Improving a nanobody against ribosomal-protein-serine acetyltransferase

Target, a gammaproteobacterial ribosomal-protein-serine acetyltransferase (possibly one domain of it): MTETIKVSESLELHAVAESHVTPLYQLICKNKTWLQQSLNWPQFVQSEEDTRKTVQGNVMLHQRGYAKMFMIFKEDELIGVISFNRIEPLNKTAEIGYWLDESHPGAGDHFSGAAGIDSSLRSVW

Starting nanobody: QVQLAESGGGLVQAGGSLRLSCAASGRLPSDALMGWFRQAPGKERDFVAGIKLADDKTYYADSVKGRFTITRDNYKNTLYLQMDSLKPEDTAVYYCKGDTRSNGFVNSDVVWGQGTLVTVSS

A model of the two together, with the target as the first chain:
Amino acid sequence: MTETIKVSESLELHAVAESHVTPLYQLICKNKTWLQQSLNWPQFVQSEEDTRKTVQGNVMLHQRGYAKMFMIFKEDELIGVISFNRIEPLNKTAEIGYWLDESHPGAGDHFSGAAGIDSSLRSVW
Amino acid sequence: QVQLAESGGGLVQAGGSLRLSCAASGRLPSDALMGWFRQAPGKERDFVAGIKLADDKTYYADSVKGRFTITRDNYKNTLYLQMDSLKPEDTAVYYCKGDTRSNGFVNSDVVWGQGTLVTVSS
Repeated sequence: MTETIKVSESLELHAVAESHVTPLYQLICKNKTWLQQSLNWPQFVQSEEDTRKTVQGNVMLHQRGYAKMFMIFKEDELIGVISFNRIEPLNKTAEIGYWLDESHPGAGDHFSGAAGIDSSLRSVW
Repeated sequence: QVQLAESGGGLVQAGGSLRLSCAASGRLPSDALMGWFRQAPGKERDFVAGIKLADDKTYYADSVKGRFTITRDNYKNTLYLQMDSLKPEDTAVYYCKGDTRSNGFVNSDVVWGQGTLVTVSS
């Protein structure tokens, strides 16, 4: 079952799945230089197998509710990732992180600002 | 919060060897991403070597493959960088870095050490 969340008419979130490994690895490689400037994990992605292991791990975390990772699609194109980590159901809190393909900066307006993200994504909890 | 302290830097002649240590104070999560970065004068901080604590898989920048080896000692809670066949271009401040909260794609909880200077003379 594919969990999907509509963010806008052109943007959807799709729960992380094995089918995402190859396009995600390609997207990471395209954006690796700038991602490495602020994030640690890009250094640890040197083959598609590295991405596969991370996808598989996050499928498990998503299934168990410990973290929820979504691929960000603009129409049918994978353009980024958003993740809800350290989910605390009793307090309805989580830590949110995301990144977008550098050629799609306008989509970021939907994910910046806690009030906007919090209201549209509360169903994730 | 984990703190990291590097040691082992110094002056060494080209072709020589040096071993850097990074002692962690506090508990490291079993899935932490640990590594070494370096910053040469006038340059940005560059990745050198890394290790995933979950499975001990190691990762190296192309410029150091075959010359540098990252290892760790769980008992001492310490990360090592063995640097062999040193070249003048390896001269830099070397930093230990830990990321104790990465899910591999988005979030990081990064800790840096203070750095240790390595100078390689010709």

The target site combines helices bearing Leu24, Ile28, Asn40, Trp41, Phe44 and the stretch from Asp50 to Leu61 with strands bearing Met69, Val81 to Asn85 and Glu95 to Trp99.

All structures and binding outcomes here are computed rather than measured. Numbering is sequential along each chain, and each design is built on, and compared with, the best design so far.

1. Tyr59Trp in CDR2 and Gly104Leu in CDR3 come out behind in the prediction. Both add hydrophobic bulk, and losing glycine restricts the loop. Neither this design nor the starting nanobody is placed reliably on the target, so no contact explains the drop.

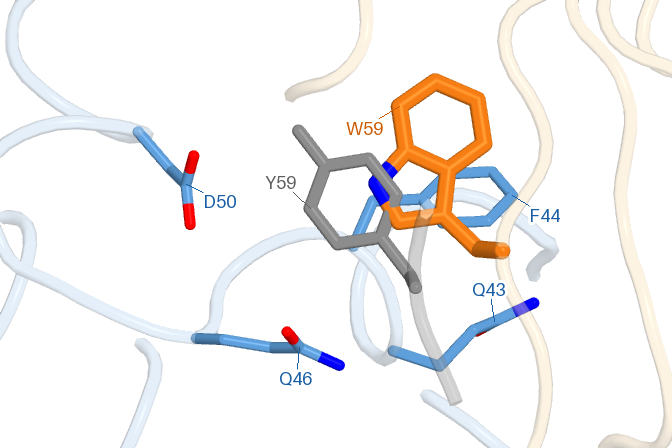
Tyr59Trp, with the old side chain gray, the new one orange, and target Gln43, Phe44, Gln46 and Asp50 blue. Throughout, dashed lines are the polar contacts of just the one model drawn; some don't hold up in repeat predictions, and the text doesn't count them.

2. With Leu33Val in CDR1, Ile51Val and Lys57Tyr in CDR2, and Arg101Lys in CDR3, computed binding goes down. Two hydrophobic side chains shrink, one positive charge disappears and another changes shape. The binding mode is still uncertain, leaving the cause open.

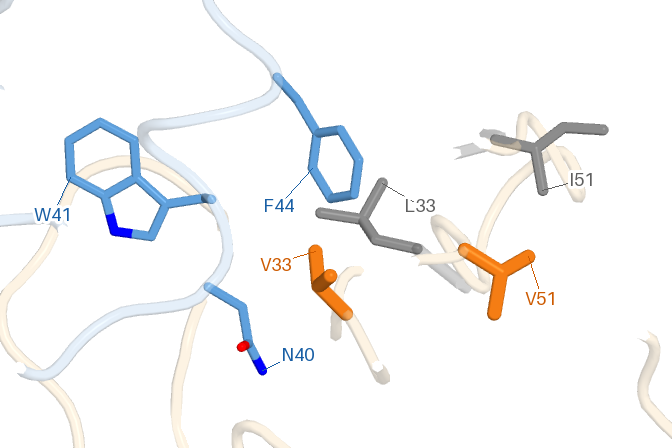
Leu33Val and Ile51Val with target Asn40, Trp41 and Phe44.

3. Met34Val in CDR1 leaves predicted binding about level. Trading a long, flexible side chain for a short, branched one yields no dependable placement, and the starting sequence stays.

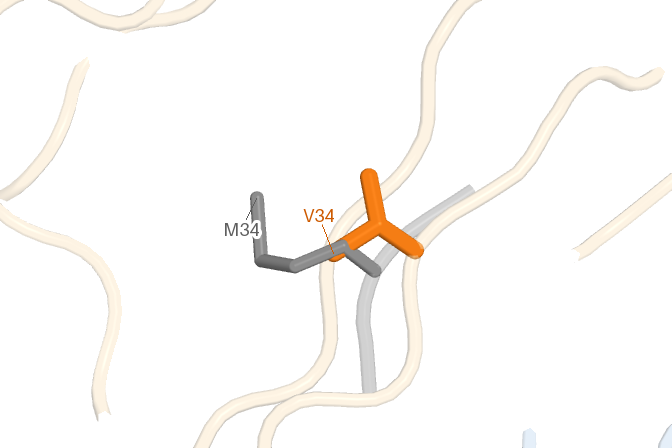
Met34Val, with no target residue near enough to draw.

4. Gly50Asp in CDR2, with Asp99Arg, Thr100Ser and Asn103Pro in CDR3, makes the nanobody less likely to bind, by the model. An added charge, a reversed charge and a rigid proline could each disturb the loops, but there are no trustworthy contacts to check.

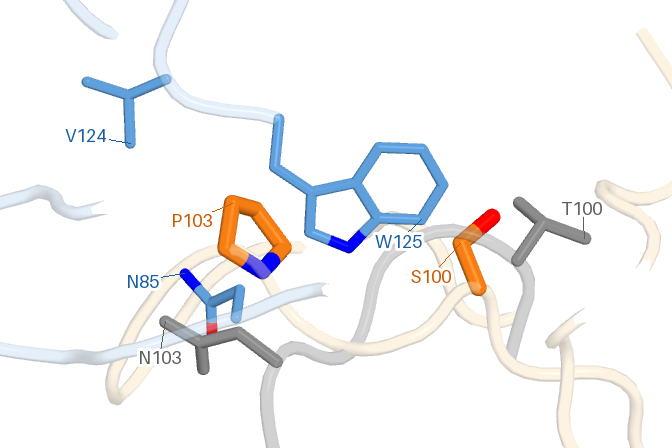
Asn103Pro and Thr100Ser with target Asn85, Val124 and Trp125, the old binder overlaid on the new pose.

5. Met34Ile in CDR1, Asp55Trp in CDR2 and Ser108Phe in CDR3 roughly tie with the start in the prediction. A defined interface does appear: binder Phe108 lies against target Asn85 and Glu95 to Gly97, binder Trp55 rests on target Lys53, and binder Ile34 grazes target Phe44. These contacts bring no clear advantage, and the mutations are dropped.

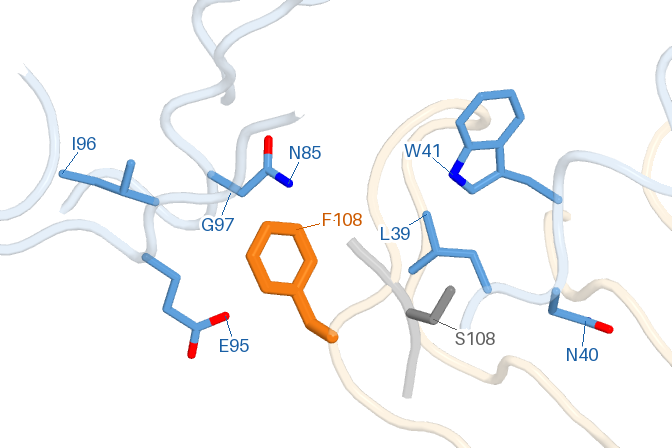
Ser108Phe with target Leu39 to Trp41, Asn85 and Glu95 to Gly97.

6. Lys52Tyr in CDR2 plus Asp99Glu, Arg101Val and Ser102Ala in CDR3 is expected to give a weaker binder. Two positive charges and a serine hydroxyl go, but without a settled complex the loss cannot be traced to any of them.

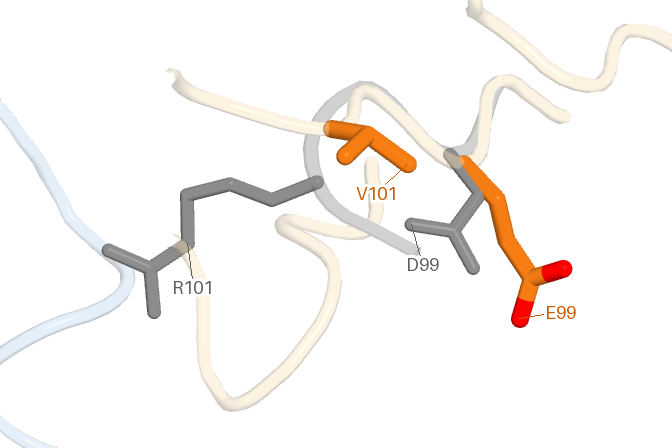
Asp99Glu and Arg101Val, the old binder overlaid on the new pose, with no target residue in drawing range.

7. Asn103Tyr, Gly104Ser and Phe105Tyr, all in CDR3, come out ahead in the prediction and are carried forward. The previously unplaced loop now has a seat. Binder Tyr105 nestles among target Leu24, Ile28, Trp41, Val45, Thr51, Thr54 and Met69, hydrogen bonding to both threonines and making backbone hydrogen bonds with Trp41 and Trp99. Tyrosine suits such a greasy pocket with polar partners in its wall. Binder Tyr103 meets target Leu61 and makes a backbone hydrogen bond with Asn58, while binder Ser104 bonds to target Ser83 and Asn85. The three mutations share the credit.

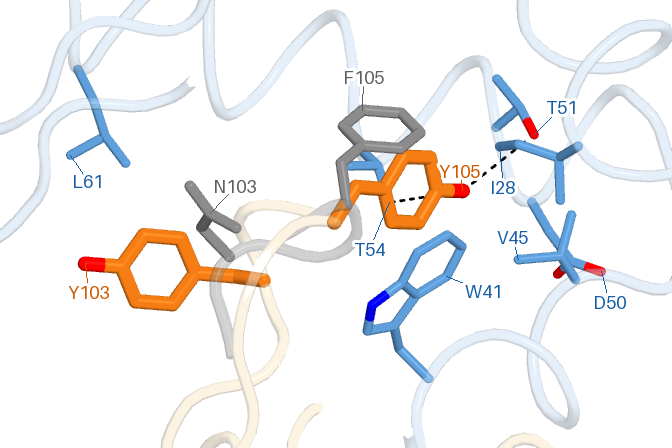
Phe105Tyr and Asn103Tyr with target Ile28, Trp41, Val45, Thr51, Thr54 and Leu61.

8. Ser102Arg in CDR3 makes little difference to computed binding. The serine only brushes target Trp41, whereas the arginine sits near the like charge of target Arg64. Binder Lys52 gains a salt bridge to target Asp50 and binder Tyr103 reaches target Gly57, but binder Ser104 loses its hydrogen bonds and Tyr105 its backbone bond with target Trp41. Gains and losses plausibly cancel, and serine stays.

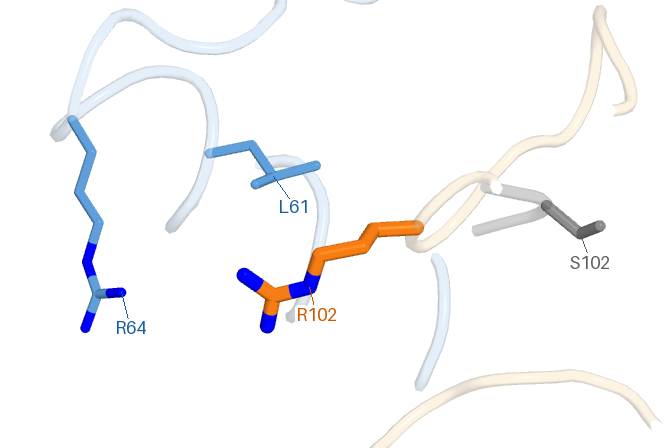
Ser102Arg with target Leu61 and Arg64, the old binder overlaid on the new pose.

9. With Ser102Gly at the same position, computed binding goes up, making this the best design so far. Glycine skims target Trp41 just as serine does. Elsewhere, binder Asp99 gains a hydrogen bond to target Asn40, and binder Ser104 loses one to target Asn85. That exchange hardly explains the gain; glycine's backbone freedom may help the loop settle.

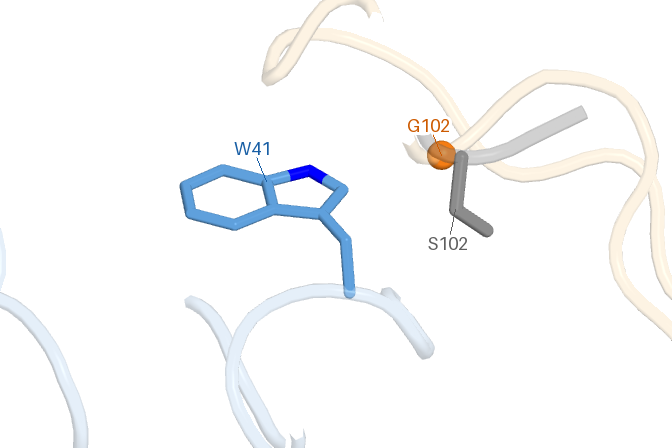
Ser102Gly beside target Trp41.

10. Leu28Ile and Met34Val in CDR1, Asp56Gly in CDR2 and Lys97Leu in CDR3 give a design more likely to bind, by the model, and all four are kept. Binder positions 28 and 56 have no consistent target contact before or after, and 34 still only grazes target Phe44. Binder Leu97 keeps lysine's packing against target Asn40 but cannot supply its hydrogen bond. Binder framework residue Phe47 takes over from Lys52 against target Phe44. An aromatic partner may suit that ring better, but no single mutation can be credited.

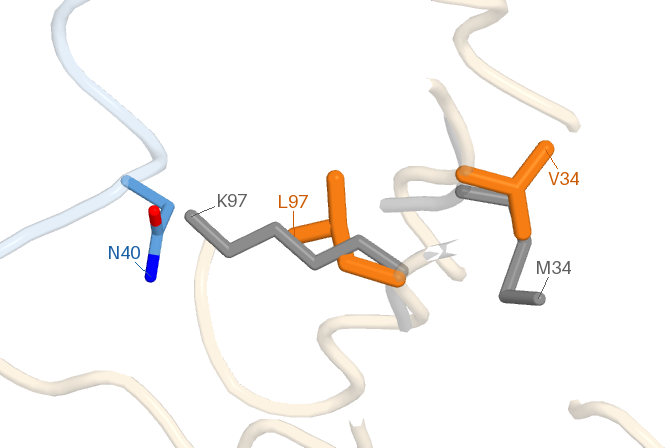
Lys97Leu and Met34Val with target Asn40.

11. Tyr59Leu in CDR2, with Tyr103Phe and Tyr105Trp in CDR3, falls far behind in the prediction. The nanobody no longer docks reliably. Binder Tyr59 had covered target Phe44, Gln46 and Asp50, with a hydrogen bond to Asp50 that leucine cannot make. Tryptophan may be too large for the Tyr105 pocket, and position 103, formerly against target Leu61, loses its hydroxyl. Any of these could contribute.

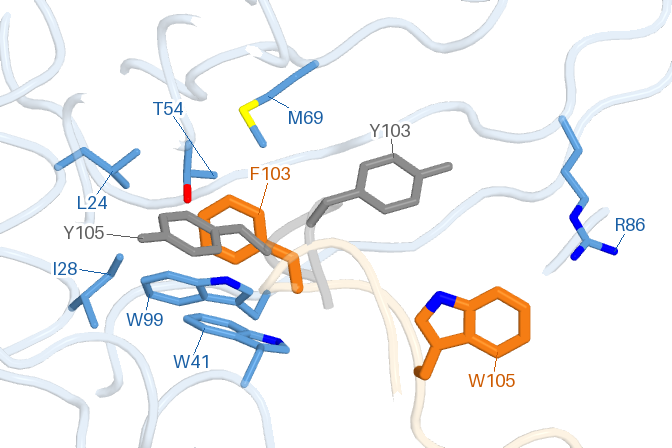
Tyr105Trp and Tyr103Phe overlaid on the earlier pose, with target Leu24, Ile28, Trp41, Thr54, Met69 and Trp99.

12. Tyr105Phe and Val106Thr in CDR3 are expected to make a much weaker binder. Again no clear placement survives. Phenylalanine lacks the hydroxyl for bonding to target Thr51 and Thr54. Binder Val106 had lain across the target strands at Val81 to Ser83 and Gly97 to Trp99, where threonine would put a polar group that may be costly to bury.

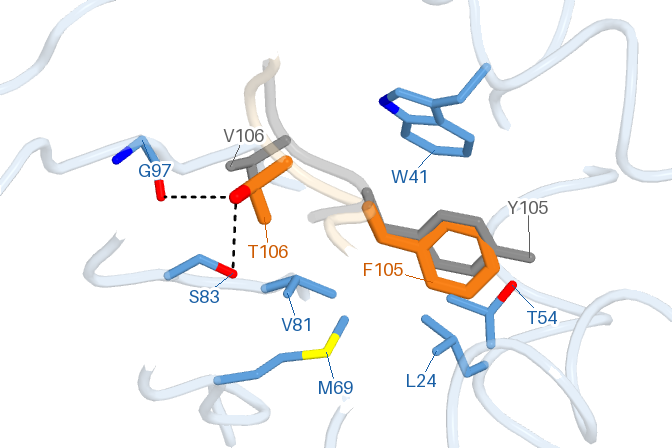
Tyr105Phe and Val106Thr with target Leu24, Trp41, Thr54, Met69, Val81, Ser83 and Gly97.

13. With Tyr59Arg in CDR2 and Asp99Gln, Tyr103Arg and Asn107Ser in CDR3, computed binding goes down sharply. The complex becomes ill defined. Binder Asp99 and Asn107 had only glancing contacts, so suspicion falls on the tyrosines: flexible cations replace the rings that lay on target Phe44 and Leu61. The individual effects remain unresolved.

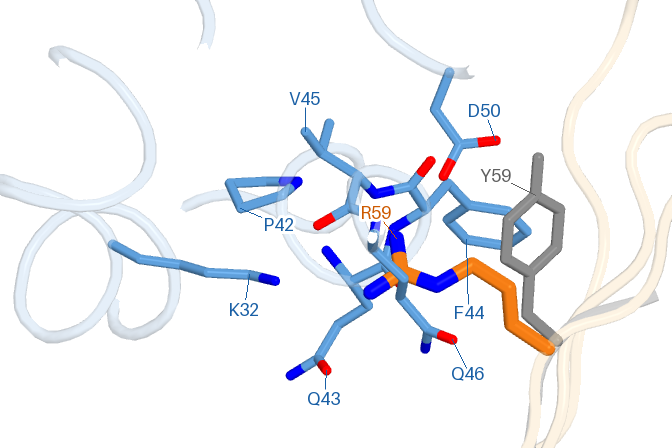
Tyr59Arg overlaid on the earlier pose, with target Lys32, Pro42 to Gln46 and Asp50.

14. Leu97Ser and Ser104Tyr in CDR3 are expected to give a stronger binder, and both are kept. Position 104 trades a backbone hydrogen bond with target Ser83 for packing against Leu61, Ala67 and Asn85. Binder Tyr103 adds contact with target Thr54 and Gly57. The smaller Ser97 scarcely reaches target Asn40, but binder Val110 now packs there. The new ring plausibly fills space that serine left empty, although the two mutations are not separated.

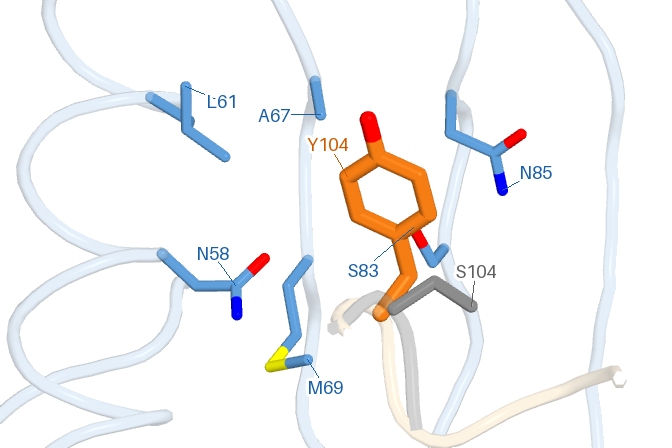
Ser104Tyr with target Asn58, Leu61, Ala67, Met69, Ser83 and Asn85.

15. Tyr105Phe alone comes out behind in the prediction. The ring occupies much the same pocket and the backbone bond with target Trp99 persists, but the hydrogen bond to target Thr51 is gone. Binder Tyr103 also slips off target Gly57 and Leu61, and binder Tyr104 off target Ala67, suggesting that the hydroxyl helps position the loop. The drop is milder than in design 12, hinting that Val106Thr hurts there, though the backgrounds differ.

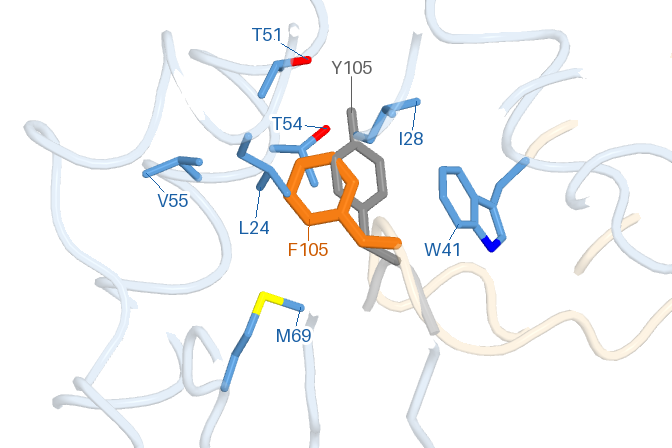
Tyr105Phe with target Leu24, Ile28, Trp41, Thr51, Thr54, Val55 and Met69.

Design 14 is the best overall, far ahead of the start in the prediction, with moderate confidence in its modelled interface. It carries Leu28Ile, Met34Val, Asp56Gly, Lys97Ser, Ser102Gly, Asn103Tyr, Gly104Tyr and Phe105Tyr.

Final nanobody: QVQLAESGGGLVQAGGSLRLSCAASGRIPSDALVGWFRQAPGKERDFVAGIKLADGKTYYADSVKGRFTITRDNYKNTLYLQMDSLKPEDTAVYYCSGDTRGYYYVNSDVVWGQGTLVTVSS

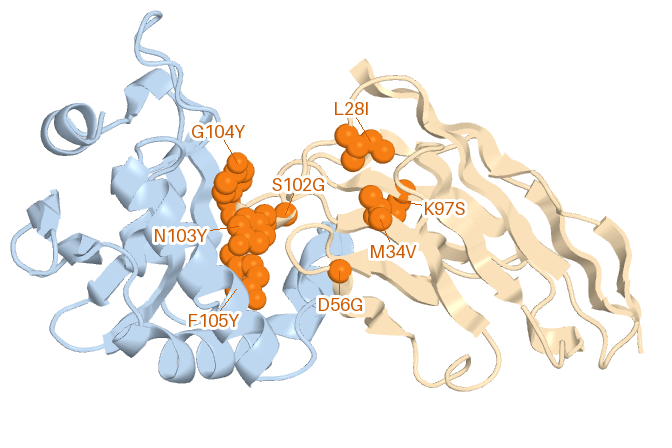
The final complex, with the target pale blue, the binder pale orange and side chains changed from the start as orange spheres.

Against this target, the predictions favor an aromatic CDR3 stretch bridging helices and strands. Binder Tyr105 is the best-supported anchor, its ring in a hydrophobic pocket and its hydroxyl at target Thr51. Beside it they favor tyrosines at 103 and 104 around target Leu61, glycine at 102 and a compact nonpolar Val106 on the strands.

Around that core, the model places binder Leu33, Phe47 and Tyr59 on target Phe44, and binder Phe37, Val110 and Trp112 on target Asn40. Binder Lys57, Arg101 and Asp109 form salt bridges with target Asp50, Glu95 and Arg86, respectively, though none is tested alone.

The predictions argue against removing the hydroxyl at 105, and show no benefit from arginine at 102. Less certainly, since the mutations come in groups, they disfavor tryptophan at 105, a polar residue at 106 and replacing the tyrosines at 59 and 103.